# Designing an antibody Fv against a Rhodanobacter HU protein

The target is an HU family DNA-binding protein from an unclassified Rhodanobacter.

Target sequence: MDKQELIKAVQKVTGYNHEDVRRIASCVFDVVAEALAAGDAVTIRNFGQFTVREVSGRTTKDIGTGRLRWNTDSIVPVFRPSKPFKLLVREGWGTVKGRAGA

Starting Fv, with heavy (HC) and light (LC) chains each numbered sequentially: VH: EVQLQQSGTVLARPGASVKMSCKASGYTFTDYGIHWVKQRPGQGLEWIGTIDTYYGTASYNQKFKGKAKLTAVTSASTAYMEVSSLTNEDSAVYYCTRDDDDLGFALDYWGQGTSVTVSS VL: DVLMTQTPLSLPVSLGDQASISCRSSQSLPSYYNIYTFEWYLQKPGQSPKLLIYKASKLFSGVPDRFSGSGSGTDFTLKISRVEAEDLGVYYCFQNQKGYTFGGGTKLEIK

Folding the sequences together gives this model.
């Protein structure tokens, strides 16, 4: 399922105008992205948190001076699922595997 | 490669109608909207309307309601615009272009244009 | 309805010059976290328009980095740090936040 299929699924569930759903859904992802870029987290109760993780810099030796230098730290966007969301997914897979085993 | 191929030049008389086509290739037609833009000789760009290629529903600039009609045939990956009750003021190049929601609905690829000339 | 006013109407330059084109909207365009649905297009003589800048400041694929876009609210600017012959043509701003509106165009031409 890609982004366009997700939008179409949301439209089918809600029954709203497809272009409006397309604009709203795209805007949700843009707001999350820009919020993280601005240093804000986005928390959705019972679903998870969009946040950033810092990757530690490495020390390297400057060839010209022999002095140690810090490399620039990296900021990586991450999603941390909530406990209720993890349980929902695990329970759904119980049914999927049960069908295959039965 | 994304391409929008438009139908050829039209010479028409006042009062007639013209229906032009815009055939999309190189992408999933129903994932992007199609917009139509008018440009009179030596003039700027004017937005006409857009069509939702998944459902076939159109929205129009108020100026073009009743003048332009937008449709799409999903199985042919083709959008159409019909301009009715032609006058000299409808003589223009008409572009189709697609919007891309990853680009803030920017018009990222354009057809080559269809020239319409209305003469008595 | 949102009107887009471009200045200047014509901008004569020498190759290698810096160029600056302004676009002003009649209403403030909403922004949060710098999310704009605002673009710049170039139309070369005899050609279709081509996208240059989207979301006010982001370069479209294949557009050289001598182009830059900035602005917010009512005032938006396109800059070319060093004009080349391939940059000549008519530039249009476009907003799609409140309806769909092109600016009147700015012709970039050689002195």

All structures and binding outcomes here come from computation, not measurement.

## Design 1

We begin with tryptophan in place of HC Tyr32 and asparagine in place of LC Lys58. The original residues only graze target Arg22 and Glu34, respectively. Computationally, this binder compares very unfavorably with the parent sequence, here the starting Fv. No reliable binding mode emerges, so neither mutation can be singled out, and both are dropped.

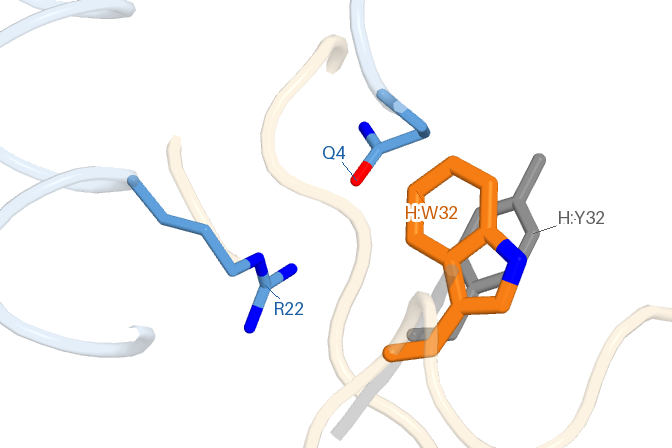
Tryptophan in place of HC Tyr32 near target Gln4 and Arg22, with the old side chain gray, the new one orange and target residues blue. Each close-up shows one of several predicted models, with close polar atoms joined by dashes; the text goes by what most predictions agree on, which may be fewer bonds.

## Design 2

Next come aspartate in place of HC Thr30 and tyrosine in place of HC Asp31. Thr30 hydrogen-bonds to target Lys8, while Asp31 forms a salt bridge with that lysine and rests against target Gln4. In terms of binding, the pair presumably makes the Fv superior to the parent sequence, and both are carried forward.

HC Asp30 takes over the salt bridge, and HC Tyr31 lies against target Asp2, Gln4 and Lys8, hydrogen-bonding to Asp2. Shifting the charge one position plausibly frees room for an aromatic ring, though the credit belongs to the pair.

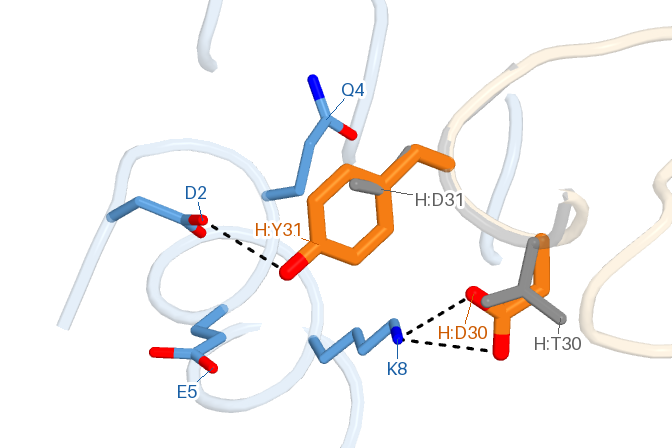
Aspartate in place of HC Thr30 and tyrosine in place of HC Asp31, with target Asp2, Gln4 and Lys8.

## Design 3

This design has phenylalanine in place of HC Asp102 and tyrosine in place of HC Phe105. Asp102 pairs with target Lys3, and Phe105 sits against target Arg22, Arg23 and Ser26. Our model estimates that the mutations greatly diminish binding. The Fv cannot be placed with confidence, so contacts cannot apportion the blame.

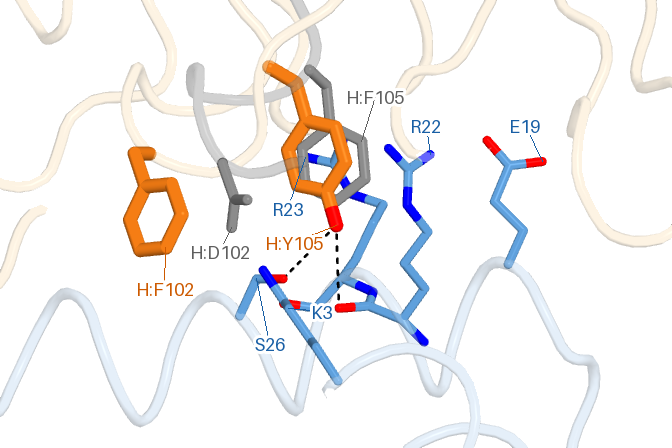
Phenylalanine in place of HC Asp102 and tyrosine in place of HC Phe105, with target Lys3, Arg22, Arg23 and Ser26.

## Design 4

Here we have glutamine in place of LC Tyr33, which covers target Glu34, Ala35, Ala38 and Asp40 and hydrogen-bonds to Asp40. In this model, the mutation appears to leave the Fv worse at binding. Glutamine only brushes Glu34 and Ala38. Neighboring LC Tyr32 gains contact with target Val31 and Glu34, apparently too little to replace the lost ring.

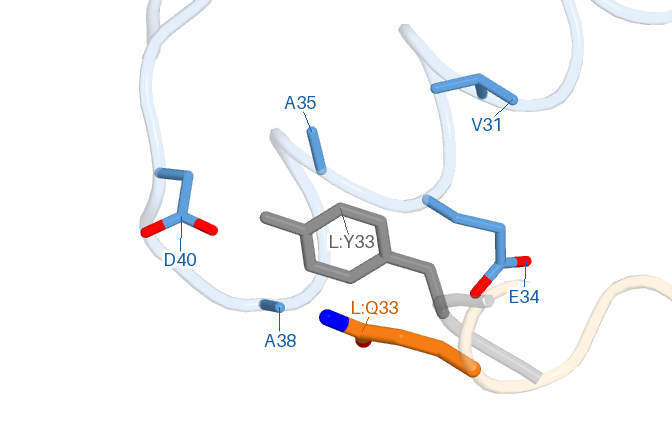
Glutamine in place of LC Tyr33, with target Glu34, Ala35, Ala38 and Asp40.

## Design 5

Phenylalanine in place of LC Tyr33 keeps the ring but removes the hydroxyl that bonds to target Asp40. Under this mutation, predicted binding is worse. The ring still covers target Glu34, Ala35 and Ala38, but contact with Asp40 is gone. Both replacements lose Asp40, suggesting that tyrosine's hydroxyl matters.

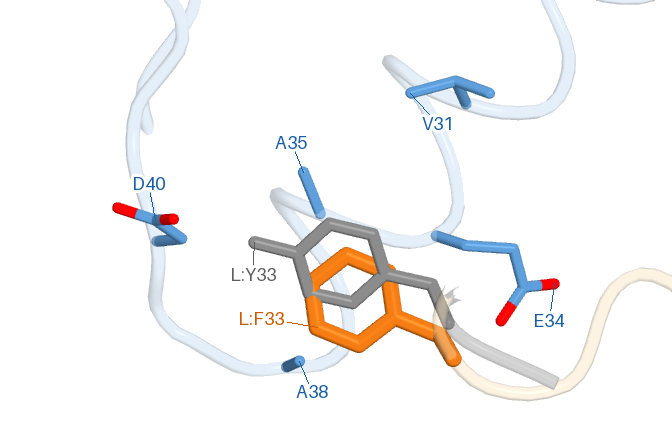
Phenylalanine in place of LC Tyr33, with target Glu34, Ala35, Ala38 and Asp40.

## Design 6

Glycine in place of HC Tyr54 removes a ring lying against target Lys8 and His18. This binder is predicted to be a far weaker hit than the parent sequence. Glycine scarcely reaches His18, and HC Tyr31 loses its hold on target Asp2 and Lys8. The Tyr54 ring probably supports neighboring contacts as well as making its own.

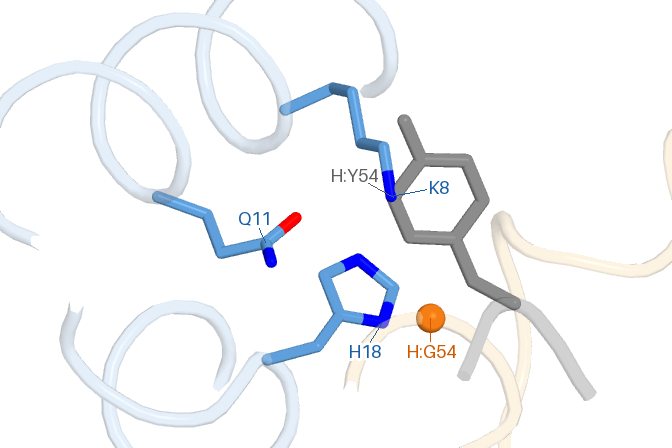
Glycine in place of HC Tyr54, with target Lys8, Gln11 and His18.

## Design 7

The mutations are histidine in place of HC Tyr32, which grazes target Arg22, and glutamate in place of HC Asp52. Asp52 hydrogen-bonds to target His18 and the Glu19 backbone, close to Glu19's negative charge. Computationally, this binder compares unfavorably with the parent sequence.

HC His32 still grazes Arg22. HC Glu52 keeps His18 and escapes the like charge but loses the backbone bond, while HC Asp101 loses its salt bridge to Arg22. Those losses may outweigh the relief, and either mutation could be responsible.

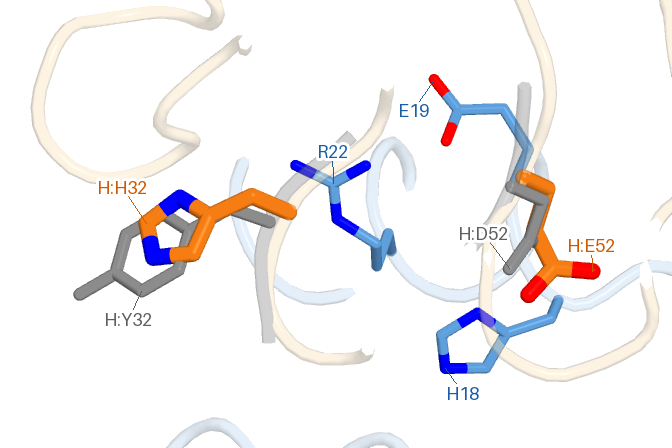
Histidine in place of HC Tyr32 and glutamate in place of HC Asp52, with target His18, Glu19 and Arg22.

## Design 8

Tyrosine in place of HC Phe105 now comes alone, adding a hydroxyl to the ring that meets target Arg22, Arg23 and Ser26. For binding, it presumably makes the Fv far inferior to the parent sequence. No dependable complex emerges to show why. This mutation could account for Design 3 by itself, leaving phenylalanine at HC 102 unjudged.

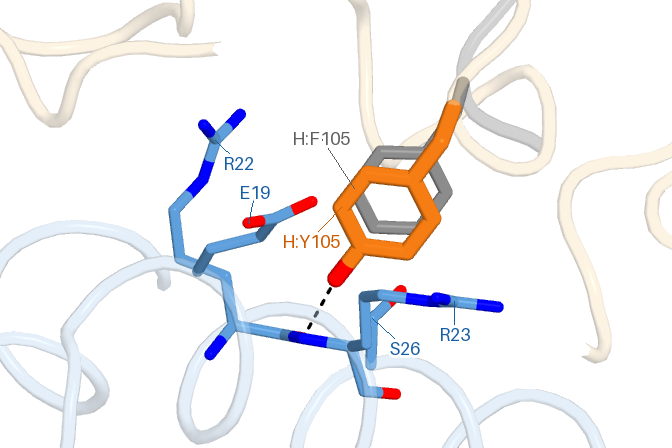
Tyrosine in place of HC Phe105, with target Glu19, Arg22, Arg23 and Ser26.

## Design 9

Asparagine in place of HC Gly33 adds a side chain where the binder only skims target Arg22. Our model estimates that binding is essentially unchanged, and glycine stays. The asparagine hydrogen-bonds to target Glu19, but HC Asp52 loses its bond to the Glu19 backbone and its packing against target His18. The changes seem to cancel.

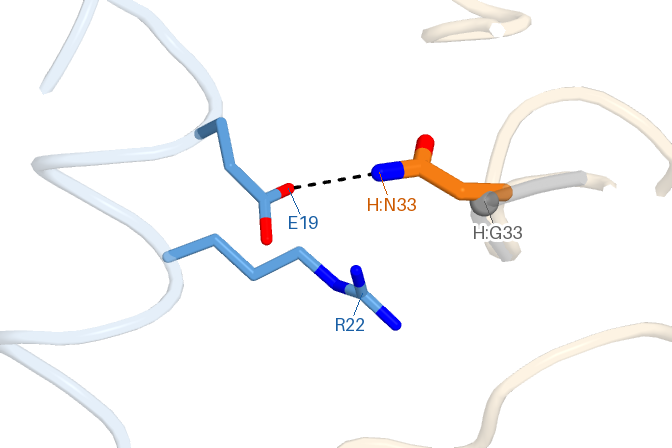
Asparagine in place of HC Gly33, with target Glu19 and Arg22.

## Design 10

This design puts phenylalanine in place of LC Thr37, which lightly touches target Arg23. In this model, the Fv appears better at binding, and the mutation joins the parent sequence. The ring makes glancing contacts with target Arg23, Cys27 and Asp30, and LC Asn96 gains a hydrogen bond to Arg23. The larger side chain may fill space beside the helix and help position the arginine.

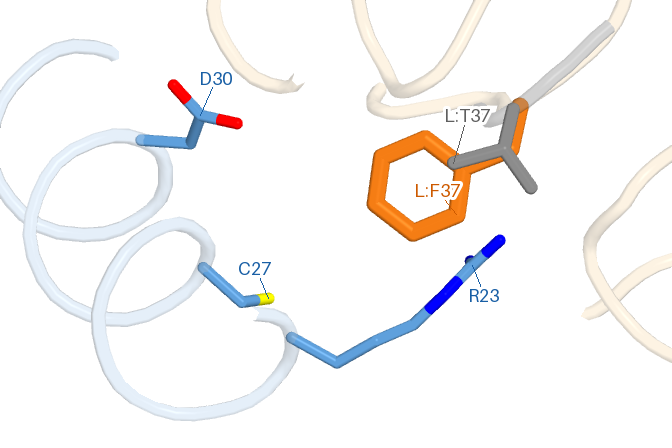
Phenylalanine in place of LC Thr37, with target Arg23, Cys27 and Asp30.

## Design 11

Next is leucine in place of HC Tyr31, which rests on target Asp2 and Gln4 and hydrogen-bonds to Asp2. Under this mutation, modelled binding is far worse. There is no trustworthy structure to inspect, but leucine lacks both the flat ring and the hydroxyl, either of which may matter on this polar patch.

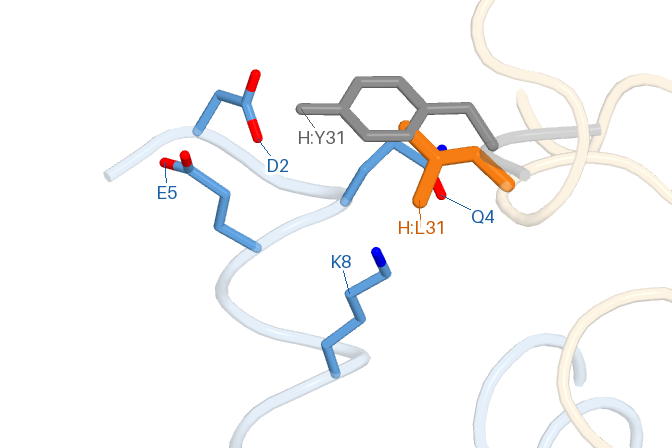
Leucine in place of HC Tyr31, with target Asp2, Gln4 and Lys8.

## Design 12

Leucine in place of LC Ile35 moves the branch point of a side chain contacting target Asp30, Val31 and Glu34. The binder is a stronger predicted hit and becomes the parent sequence. Leucine keeps Asp30 and Glu34 but gives up Val31, while LC Lys58 gains a salt bridge to Glu34. The benefit may be indirect, with the new shape letting those charges meet.

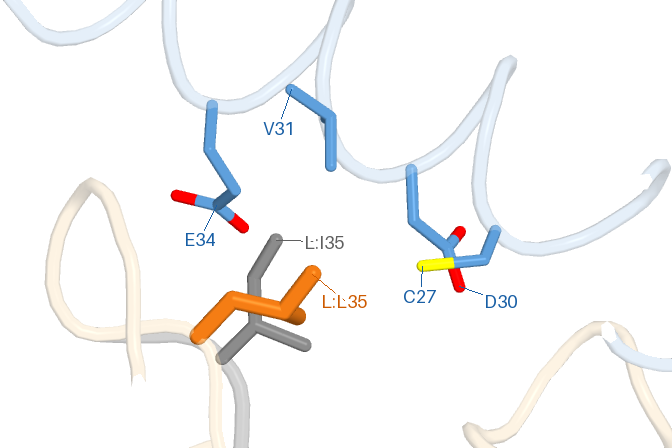
Leucine in place of LC Ile35, with target Asp30, Val31 and Glu34.

## Design 13

Glutamate in place of HC Asp102 lengthens an acid paired with target Lys3. Computationally, this Fv binds comparably to the parent sequence, which keeps its aspartate. The salt bridge persists, probably because the flexible lysine accommodates either length.

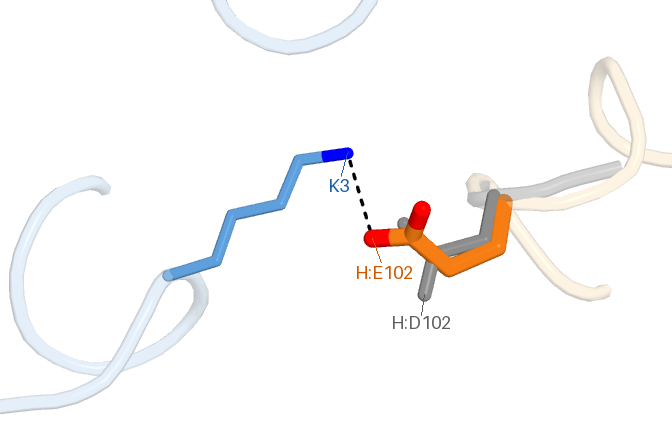
Glutamate in place of HC Asp102, with target Lys3.

## Design 14

Tryptophan in place of HC Phe105 enlarges the ring against target Arg22, Arg23 and Ser26. In predicted binding, this makes the Fv far inferior to the parent sequence. Tryptophan touches the same three residues, but hydrogen bonds disappear from HC Asp101 to target Ser26 and from HC Tyr31 to target Asp2. The extra bulk may shift the whole Fv.

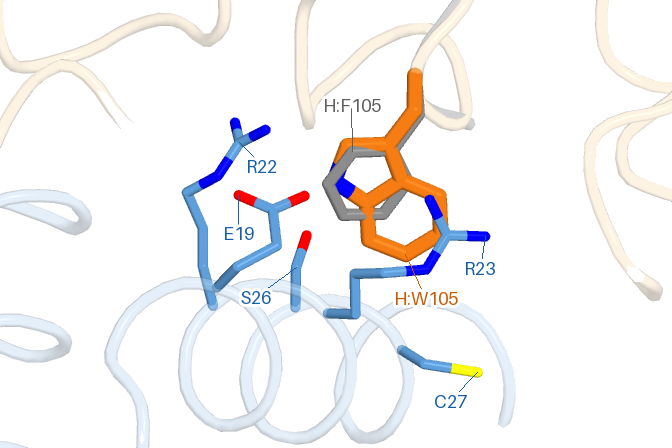
Tryptophan in place of HC Phe105, with target Arg22, Arg23 and Ser26.

## Design 15

Tyrosine in place of HC Phe105 returns at the same target patch, now in a parent sequence carrying LC Leu35 and Phe37. Our model estimates that it sharply diminishes binding. Tyrosine hydrogen-bonds to the backbone of target Arg22 and Arg23 but leaves Ser26, and HC Tyr31 loses target Asp2. Like tryptophan, it seems too large to sit as phenylalanine does.

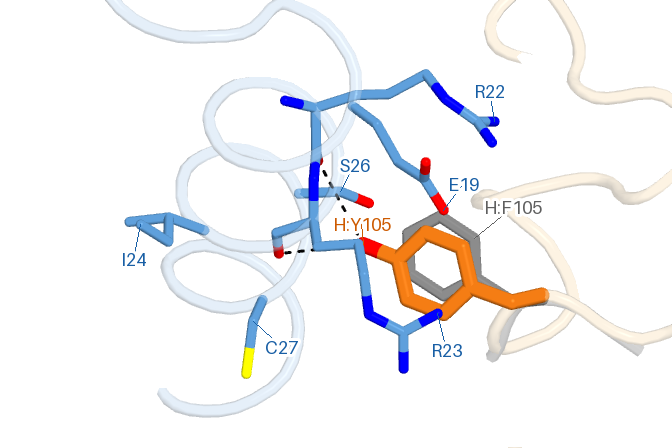
Tyrosine in place of HC Phe105, with target Arg22, Arg23, Ser26 and Cys27.

## Design 16

Here we have phenylalanine in place of HC Asp101, which forms salt bridges with target Lys3 and Arg22 and hydrogen bonds with Gln4 and Ser26. In this model, the Fv appears worse at binding. The ring settles against target Lys3, Gln4 and Ile7, while HC Asp52 and Tyr54 lose contacts with target His18. New packing apparently cannot replace the polar network.

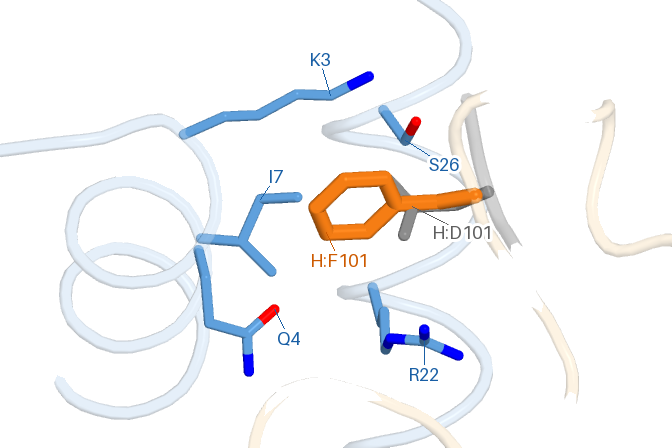
Phenylalanine in place of HC Asp101, with target Lys3, Gln4, Ile7, Arg22 and Ser26.

## Design 17

This design combines glutamate in place of HC Asp101 with isoleucine in place of LC Leu35. Asp101 links target Lys3, Gln4, Arg22 and Ser26, while Leu35 touches target Asp30 and Glu34. Under these mutations, computed binding is far worse.

HC Glu101 keeps Arg22 and Gln4 but loses Lys3 and one hydrogen bond to Ser26. LC Ile35 regains target Val31 but reverses the favorable mutation of Design 12, so both changes may contribute.

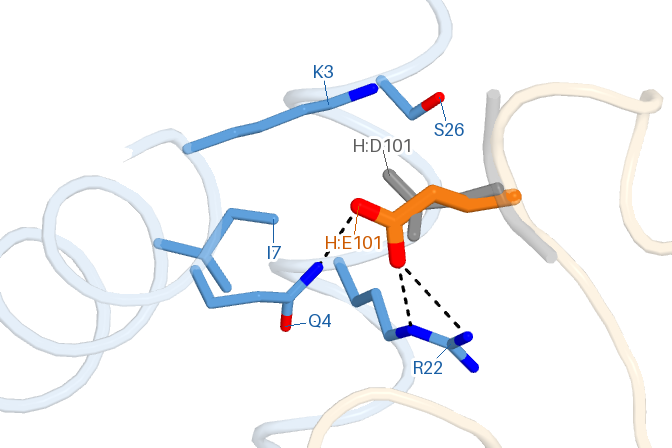
Glutamate in place of HC Asp101, with target Lys3, Gln4, Arg22 and Ser26.

## What this target wants from a binder

The best overall is Design 12, carrying HC Asp30, HC Tyr31, LC Leu35 and LC Phe37. It is predicted to bind far better than the starting Fv, with moderate confidence in the modelled interface.

Final sequence: VH: EVQLQQSGTVLARPGASVKMSCKASGYTFDYYGIHWVKQRPGQGLEWIGTIDTYYGTASYNQKFKGKAKLTAVTSASTAYMEVSSLTNEDSAVYYCTRDDDDLGFALDYWGQGTSVTVSS VL: DVLMTQTPLSLPVSLGDQASISCRSSQSLPSYYNLYFFEWYLQKPGQSPKLLIYKASKLFSGVPDRFSGSGSGTDFTLKISRVEAEDLGVYYCFQNQKGYTFGGGTKLEIK

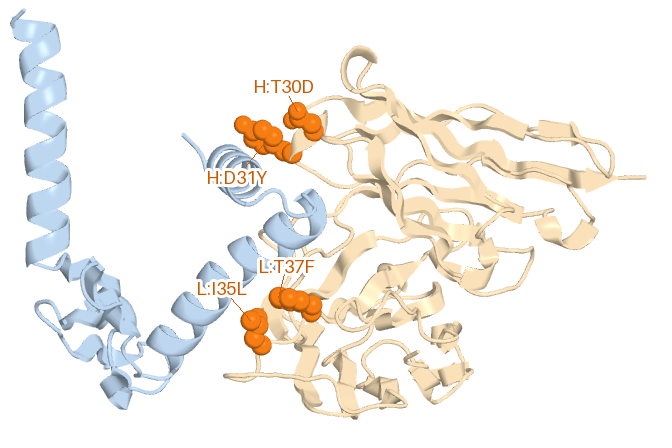
The final complex, with the target pale blue, the binder pale orange and side chains that differ from the start as orange spheres.

The predictions favor acids facing the target's basic residues: HC Asp30 at Lys8, HC Asp101 between Lys3 and Arg22, and either aspartate or glutamate at HC 102. In return, LC Lys55 and Lys58 pair with target Asp30 and Glu34.

They also favor particular rings: tyrosine at HC 31 and LC 33, hydrogen-bonding to target Asp2 and Asp40, tyrosine at HC 54 against target Lys8 and His18, and phenylalanine at HC 105 and LC 37 along the target helix from Arg22 to Cys27. Leucine is preferred to isoleucine at LC 35.

They argue against enlarging HC Phe105, even by a hydroxyl, stripping those tyrosines down, or trading the polar network of HC Asp101 for hydrophobic contact.